The target is UPF0291 protein lp_2062 from Lactiplantibacillus plantarum.

Target sequence (its residues carry no prefix): MISKELLARINELAHKAKAEGLTELEEAERQELRQKYLKEFRAGFRQQVEMLQVYDKDGKEVTPEKVRQVQRDRGLRDD

Starting antibody Fv (heavy chain H: and light chain L:, each numbered sequentially): VH: QITLKESGPTLVKPTQTLTLTCTFSGFPFTTNDEVMSWIRQPPGKALEWLALIFSDDLKANNPSLKSRLTVTKDTSKNQVVLTMTNMDPVDTATYYCARYDFLTMKSYWGQGTLVTVSS VL: DIQMTQSPSSLSTSVGDRVTITCRASQGIYNILAWYQQKPGKAPKLLIYEATSLNSGVASRFSGSGSGTDFTFTISSLQPEDVATYFCQQLLILPWTFGQGTKLEIK

Every structure and binding outcome here comes from computation, not from experiment.

How does L:p.Tyr30Val, in CDR-L1, look for binding? The starting design has no reliable pose, so the tyrosine's contacts are unknown.

Prediction: Unremarkable, with modelled binding about the same. The smaller side chain leaves the pose unsettled, and the starting design remains the current lead.

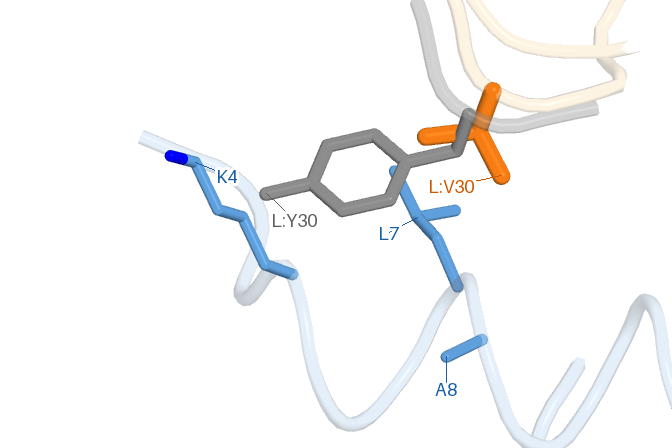
L:p.Tyr30Val, with the old side chain gray, the new one orange, and target Lys4, Leu7 and Ala8 blue. The close-ups each come from a single predicted structure, whose polar contacts are dashed; some don't hold up in repeat predictions, and the text doesn't count them.

Is H:p.Met105Leu, in CDR-H3, a good idea or a bad idea for binding? The methionine has no known partners.

Prediction: Neither, really. Computed binding holds steady. The leucine rests against target Arg34, but exchanging one hydrophobic side chain for another brings no advantage, and the swap is not kept.

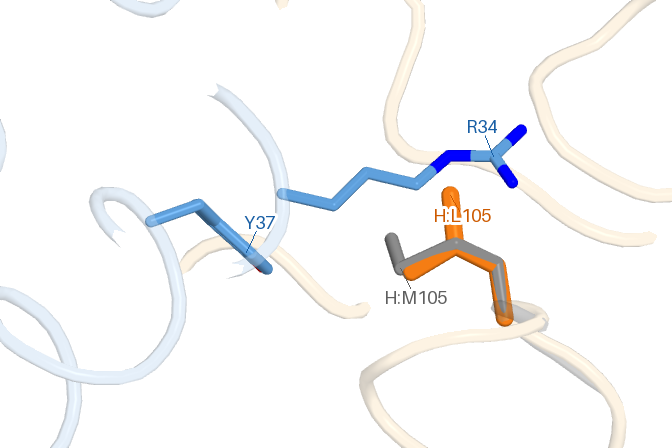
H:p.Met105Leu with target Arg34 and Tyr37, the old binder overlaid on the new pose.

Can H:p.Met105Tyr plus the framework swap L:p.Tyr49Trp be regarded as beneficial for engaging the target? Neither original residue can be reliably placed against it.

Prediction: No, the pair is expected to be inconsequential. The larger aromatic side chains leave the pose uncertain, and the current lead stays.

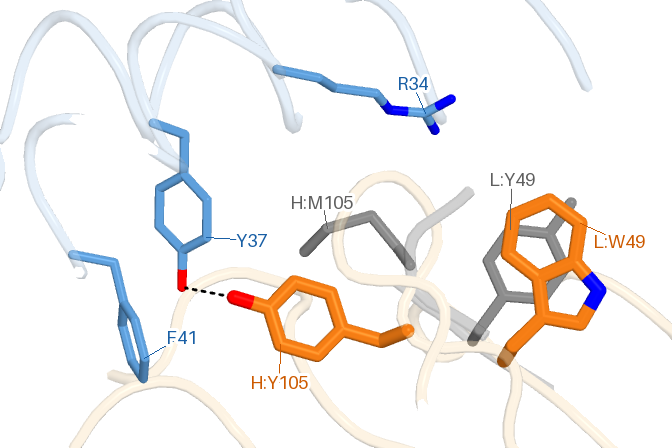
H:p.Met105Tyr and L:p.Tyr49Trp with target Arg34, Tyr37 and Phe41.

How do H:p.Phe54Trp in CDR-H2 and H:p.Phe102Met in CDR-H3 look for binding? What either phenylalanine touches in the current lead is uncertain.

Prediction: Poor; modelled binding deteriorates. Without a dependable pose, contacts cannot explain the loss, and neither swap can be blamed alone.

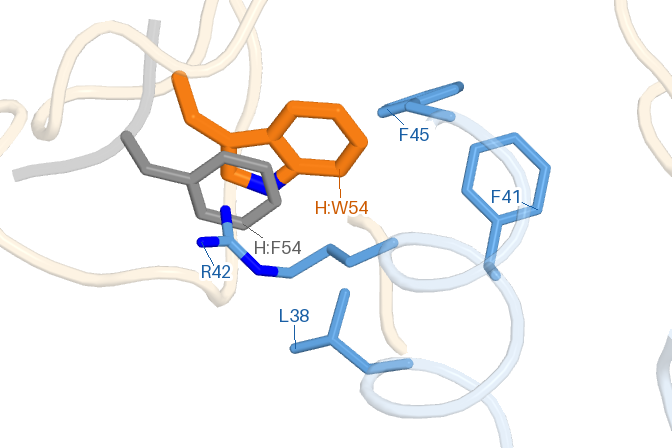
H:p.Phe54Trp with target Leu38, Phe41, Arg42 and Phe45.

L:p.Tyr30Trp in CDR-L1 with L:p.Thr52Val in CDR-L2: good idea or bad idea? Neither old residue has established contacts.

Prediction: Good idea; predicted affinity rises sharply, and this candidate becomes the current lead. L:Trp30 lies against target Lys4, Leu7 and Ala8, while L:Val52 meets Ala14, His15 and Lys18. A broader ring and a methyl in place of a hydroxyl plausibly suit the nonpolar parts of this helical surface, though the credit cannot be divided.

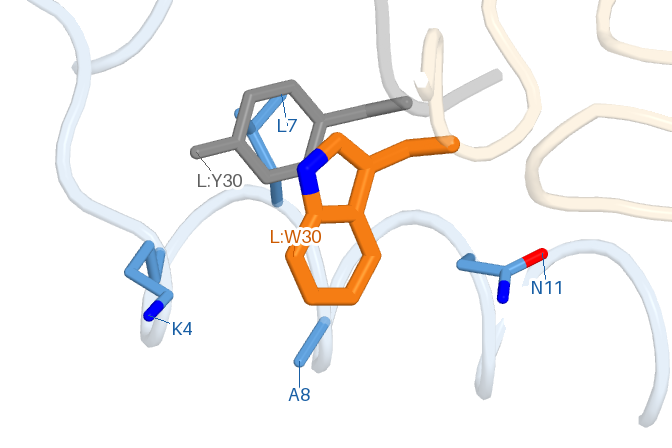
L:p.Tyr30Trp with target Lys4, Leu7, Ala8 and Asn11.

Can H:p.Thr30Asn, L:p.Trp30Tyr and L:p.Asn31Ser together be considered beneficial? H:Thr30, in CDR-H1, has no lasting target contact. In CDR-L1, L:Trp30 covers Lys4, Leu7 and Ala8, and L:Asn31 touches Asn11.

Prediction: No, they make little computed difference and are not kept. L:Tyr30 retains Leu7 and Ala8 but loses Lys4, L:Ser31 touches Asn11, and H:Asn30 stays unengaged. Added contacts from H:Asp33 to Leu38 and H:Leu103 to Arg34 yield no net gain.

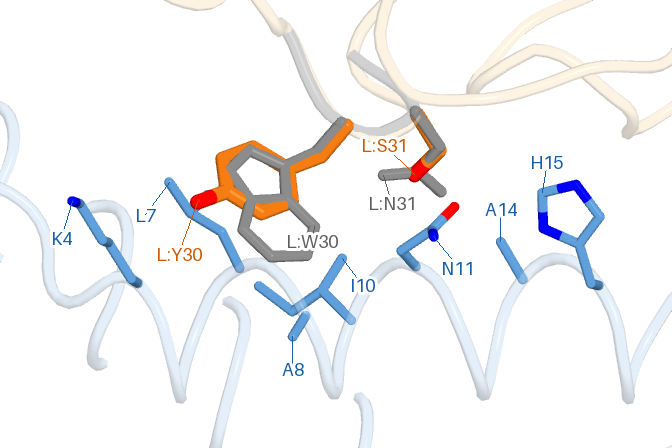
L:p.Trp30Tyr and L:p.Asn31Ser with target Lys4, Leu7, Ala8, Ile10, Asn11, Ala14 and His15, the old binder overlaid on the new pose.

How does H:p.Phe54Tyr look for binding? In the current lead, this phenylalanine sits among target Leu38, Phe41, Arg42 and Phe45.

Prediction: Poor; computed binding weakens. Tyrosine keeps Arg42 and Phe45 but loses Leu38 and Phe41, probably because its hydroxyl fits badly in a snug, largely hydrophobic site. New contacts elsewhere, including a hydrogen bond from H:Asn32 to Arg42, do not compensate.

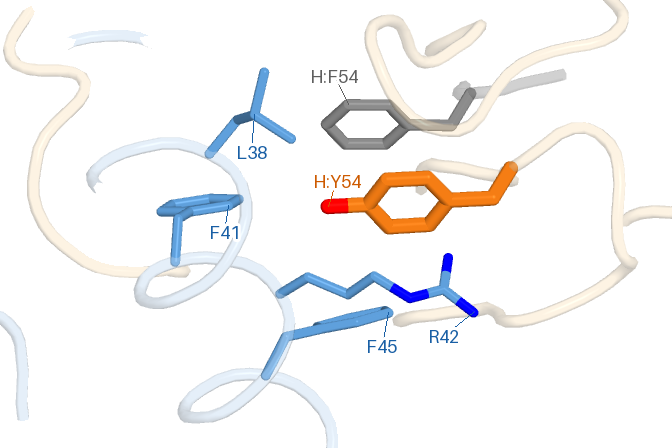
H:p.Phe54Tyr with target Leu38, Phe41, Arg42 and Phe45.

Is H:p.Leu103Asp, in CDR-H3, a good idea or a bad one? The leucine leans on Gln35, and its backbone hydrogen-bonds to Arg34.

Prediction: Bad idea; modelled binding drops. Aspartate keeps that backbone bond and adds hydrogen bonds to Gln31, but gives up the Gln35 packing, while L:Glu50 leaves Ala14. H:Asn61 also gains bonds to Met51 and Gln53. These polar gains may not repay the lost packing and the cost of taking water away from a charge.

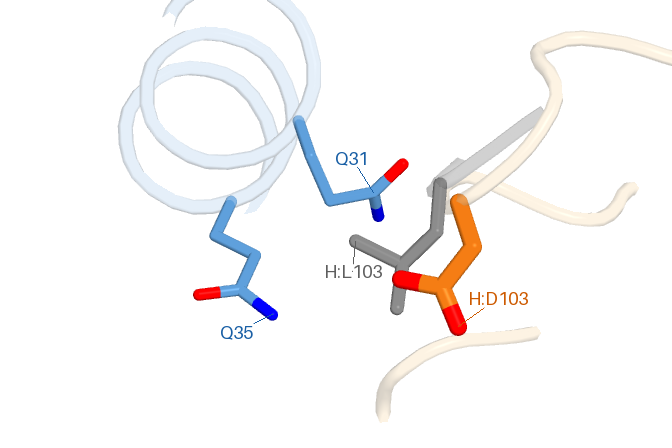
H:p.Leu103Asp with target Gln31 and Gln35, the old binder overlaid on the new pose.

Can L:p.Asn31Ser on its own be regarded as beneficial? The asparagine rests against target Asn11.

Prediction: Yes, it is predicted to help slightly, and it joins the current lead. Serine keeps the contact and adds a hydrogen bond to Asn11, while H:Leu103 gains packing against Arg34. The shorter side chain may simply fit better beside the helix.

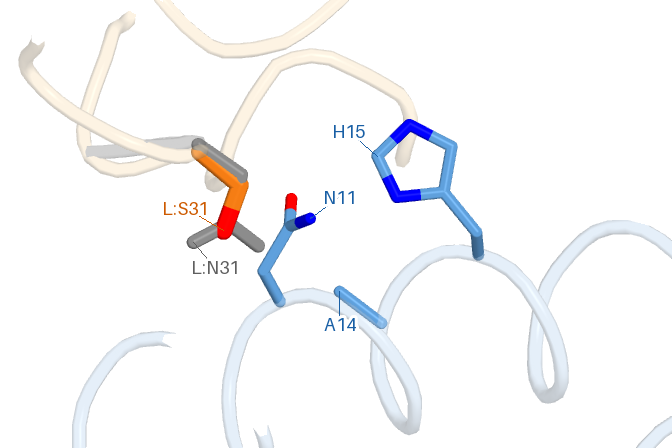
L:p.Asn31Ser with target Asn11, Ala14 and His15, the old binder overlaid on the new pose.

How does H:p.Ala60Phe, in CDR-H2, look for binding? The alanine touches Phe45.

Prediction: Unremarkable, with expected binding unchanged, so alanine stays. The ring reaches both Phe45 and Arg74, and contacts appear elsewhere, but H:Leu58 loses Phe45. The extra bulk seems to redistribute packing without improving it.

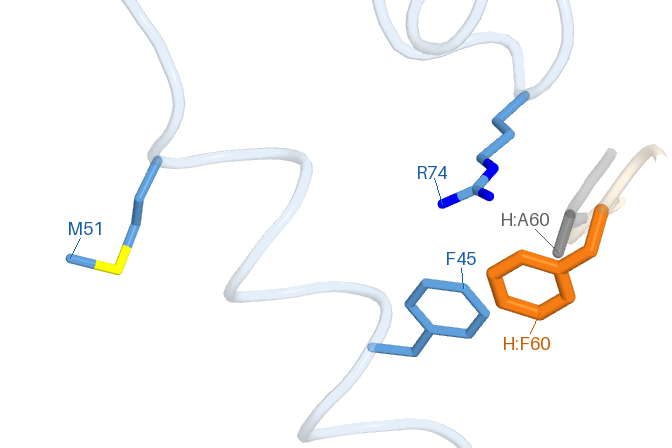
H:p.Ala60Phe with target Phe45, Met51 and Arg74.

H:p.Phe54Glu: good idea or bad idea for binding? The existing ring contacts Leu38, Phe41, Arg42 and Phe45.

Prediction: Bad idea; computed binding falls steeply. The pose changes, with glutamate forming a salt bridge to Arg46 and touching Val49. A carboxylate probably cannot occupy the hydrophobic site, and the new ion pair is no substitute.

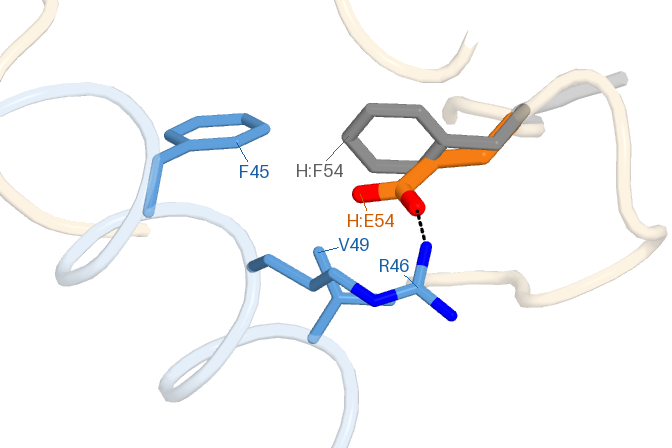
H:p.Phe54Glu with target Phe45, Arg46 and Val49, the old binder overlaid on the new pose.

Can H:p.Phe102Tyr, H:p.Leu103Gln and L:p.Trp30Arg together be considered beneficial? H:Phe102 contacts Tyr37, Leu38 and Phe41. H:Leu103 lies against Arg34 and Gln35, with backbone bonds to Gln31 and Arg34. L:Trp30 covers Lys4, Leu7, Ala8 and Asn11.

Prediction: No, the modelled effect is detrimental. In an altered pose, H:Tyr102 meets Phe41, Arg42 and Phe45, its backbone bonding to Arg42. H:Gln103 only grazes the target, and L:Arg30 hydrogen-bonds to Tyr37. Added polarity likely disrupts the original packing, although no single swap is isolated.

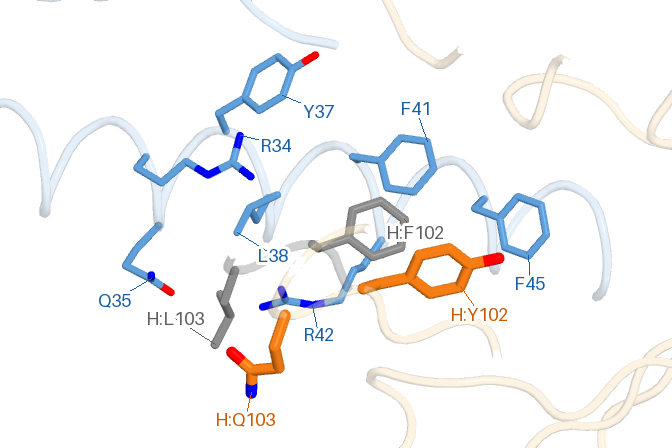
H:p.Phe102Tyr and H:p.Leu103Gln with target Arg34, Gln35, Tyr37, Leu38, Phe41, Arg42 and Phe45.

How do H:p.Asp33Leu and H:p.Ala60Ile look for binding? The aspartate, in CDR-H1, just brushes Leu38, and the alanine contacts Phe45.

Prediction: Somewhat poor; predicted binding slips slightly. H:Leu33 settles against Leu38 and H:Ile60 against Phe45, but H:Leu58 loses Phe45 and H:Leu103 trades packing with Arg34 for Gln31. The added bulk may displace useful neighbours.

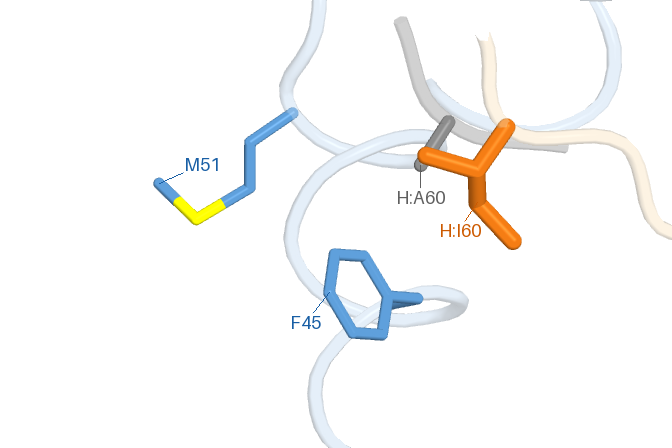
H:p.Ala60Ile with target Phe45 and Met51.

Is H:p.Phe102Ile a good idea or a bad one? The phenylalanine nestles against Tyr37, Leu38 and Phe41.

Prediction: Neither, really. Modelled binding holds, and the current lead stays. Isoleucine reaches the same residues while nearby contacts shuffle, with H:Leu103 taking over Leu38 from H:Phe54. This suggests that hydrophobic bulk matters more here than an aromatic ring.

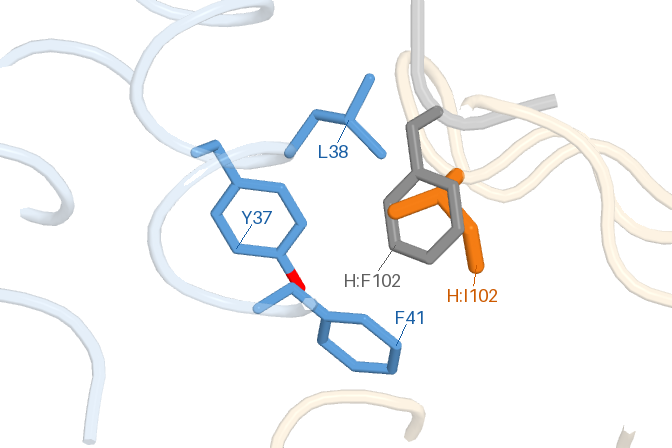
H:p.Phe102Ile with target Tyr37, Leu38 and Phe41.

Can H:p.Thr104Asn, in CDR-H3, be regarded as beneficial? The threonine hardly reaches Arg34.

Prediction: No, it is computed to be inconsequential and is not kept. Asparagine makes the same glancing contact, so neither side chain appears to contribute much.

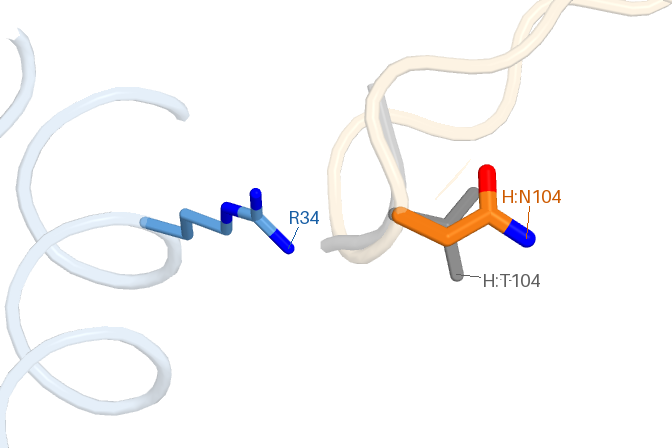
H:p.Thr104Asn with target Arg34.

How does H:p.Asp33Thr look for binding? The aspartate makes only marginal contact with Leu38.

Prediction: Unremarkable, with predicted binding level, so aspartate stays. Threonine sits against Leu38 and the L:Val52 backbone bonds to Lys18, but L:Ser31 loses its hydrogen bond to Asn11. These small changes may cancel.

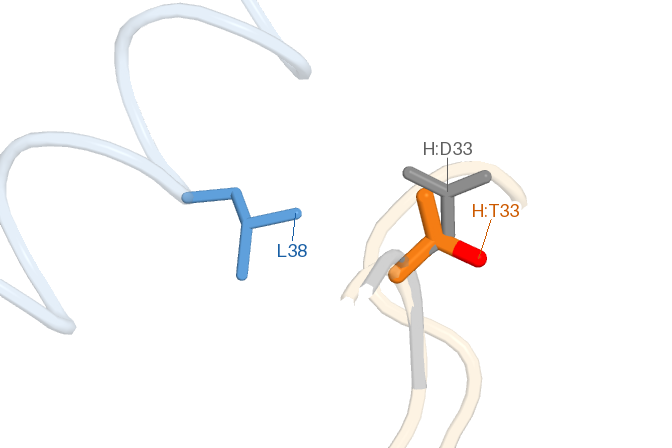
H:p.Asp33Thr with target Leu38.

H:p.Pro28Ser, H:p.Thr30Asn and L:p.Trp30Tyr together: good idea or bad idea? The two CDR-H1 residues have no persistent target contact, while the tryptophan spans Lys4, Leu7, Ala8 and Asn11.

Prediction: Neither; expected binding holds steady, and the candidate is set aside. The heavy-chain positions remain unengaged. L:Tyr30 keeps all but Lys4, and L:Ser31 loses its hydrogen bond. Within this design, the smaller ring seems to cover enough of the helix.

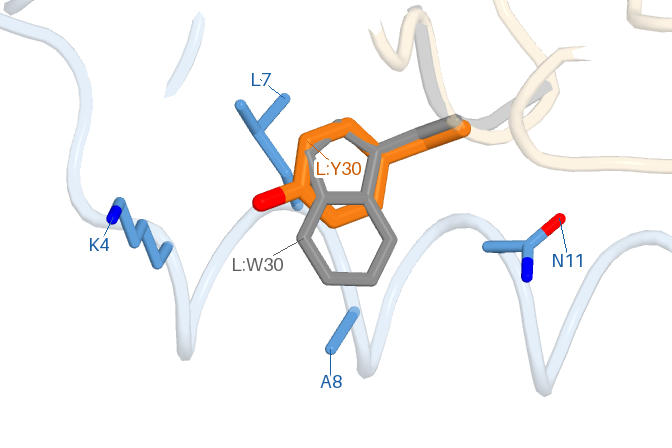
L:p.Trp30Tyr with target Lys4, Leu7, Ala8 and Asn11.

Can H:p.Lys59Arg and H:p.Ala60Arg in CDR-H2, with L:p.Ile32Met in CDR-L1, be considered beneficial? H:Lys59 skims Phe45, H:Ala60 rests on it, and L:Ile32 scarcely reaches Tyr37.

Prediction: Yes, there is a slight modelled benefit, and this candidate becomes the current lead. H:Arg60 lies against Phe45 and hydrogen-bonds to its backbone, and L:Met32 packs against Tyr37. H:Arg59 stays peripheral, and L:Ser31 loses its hydrogen bond. Longer, flexible side chains may reach these aromatic residues better, but the gain belongs to the set.

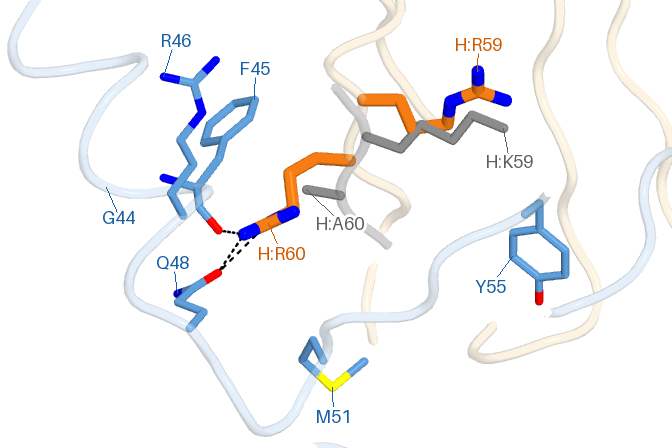
H:p.Ala60Arg and H:p.Lys59Arg with target Gly44, Phe45, Arg46, Gln48, Met51 and Tyr55.

How do H:p.Phe54Trp, H:p.Leu58Tyr and L:p.Ser31Asn look for binding? H:Phe54 contacts Leu38, Phe41, Arg42 and Phe45, its CDR-H2 neighbour H:Leu58 shares Arg42 and Phe45, and L:Ser31 touches Asn11.

Prediction: Very poor; computed binding deteriorates greatly, and no reliable pose remains. Enlarging two neighbouring side chains may overcrowd the site, but there are no contacts to confirm this or to separate the swaps.

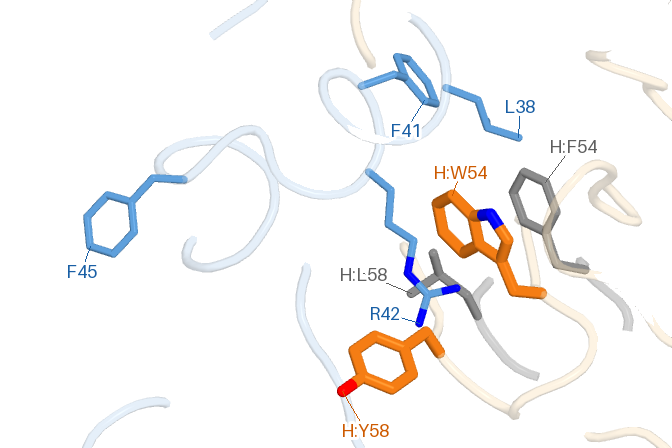
H:p.Phe54Trp and H:p.Leu58Tyr with target Leu38, Phe41, Arg42 and Phe45.

The best design overall carries L:p.Tyr30Trp, L:p.Thr52Val, L:p.Asn31Ser, H:p.Lys59Arg, H:p.Ala60Arg and L:p.Ile32Met. It is predicted to bind far better than the start, with a confidently modelled interface.

Its sequence: VH: QITLKESGPTLVKPTQTLTLTCTFSGFPFTTNDEVMSWIRQPPGKALEWLALIFSDDLRRNNPSLKSRLTVTKDTSKNQVVLTMTNMDPVDTATYYCARYDFLTMKSYWGQGTLVTVSS VL: DIQMTQSPSSLSTSVGDRVTITCRASQGIWSMLAWYQQKPGKAPKLLIYEAVSLNSGVASRFSGSGSGTDFTFTISSLQPEDVATYFCQQLLILPWTFGQGTKLEIK

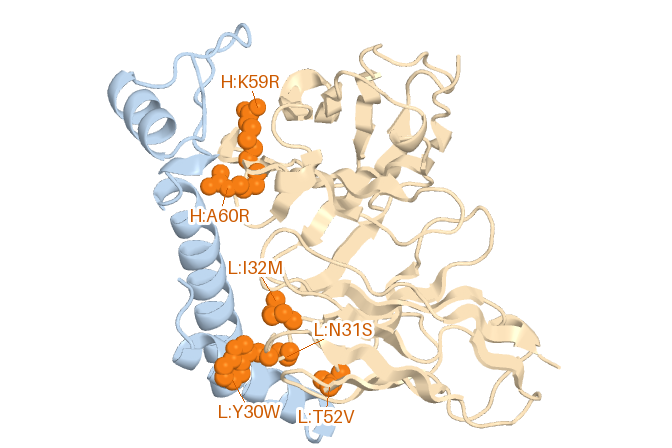
The whole final complex, with the target pale blue, the binder pale orange and side chains that differ from the start as orange spheres.

What does this target want from a binder? The predictions favor nonpolar coverage of two helical surfaces. On the stretch from Leu7 to Lys18, they favor an aromatic residue at L:30 together with valine at L:52. Tryptophan and valine arrived jointly in the largest gain, and tyrosine later did about as well as tryptophan in combined swaps. Serine at L:31, beside Asn11, offers a slight edge.

On the stretch from Arg34 to Phe45, they favor phenylalanine at H:54, a hydrophobic residue such as phenylalanine or isoleucine at H:102, and leucine at H:103. The long side chains of H:Arg59, H:Arg60 and L:Met32 add a little as a group. In the final model, L:Leu94 and L:Trp96 also contact Phe41, and salt bridges join H:Asp56 to Arg42 and L:Glu50 to Arg34, though these positions were never varied.

The predictions argue against a hydroxyl or negative charge at H:54, against aspartate at H:103, and against making several packing residues polar at once. Both candidates with tryptophan at H:54 also fare worse, although each carries other swaps. Extra contacts alone are no guarantee of better predicted binding, especially when they displace existing hydrophobic packing.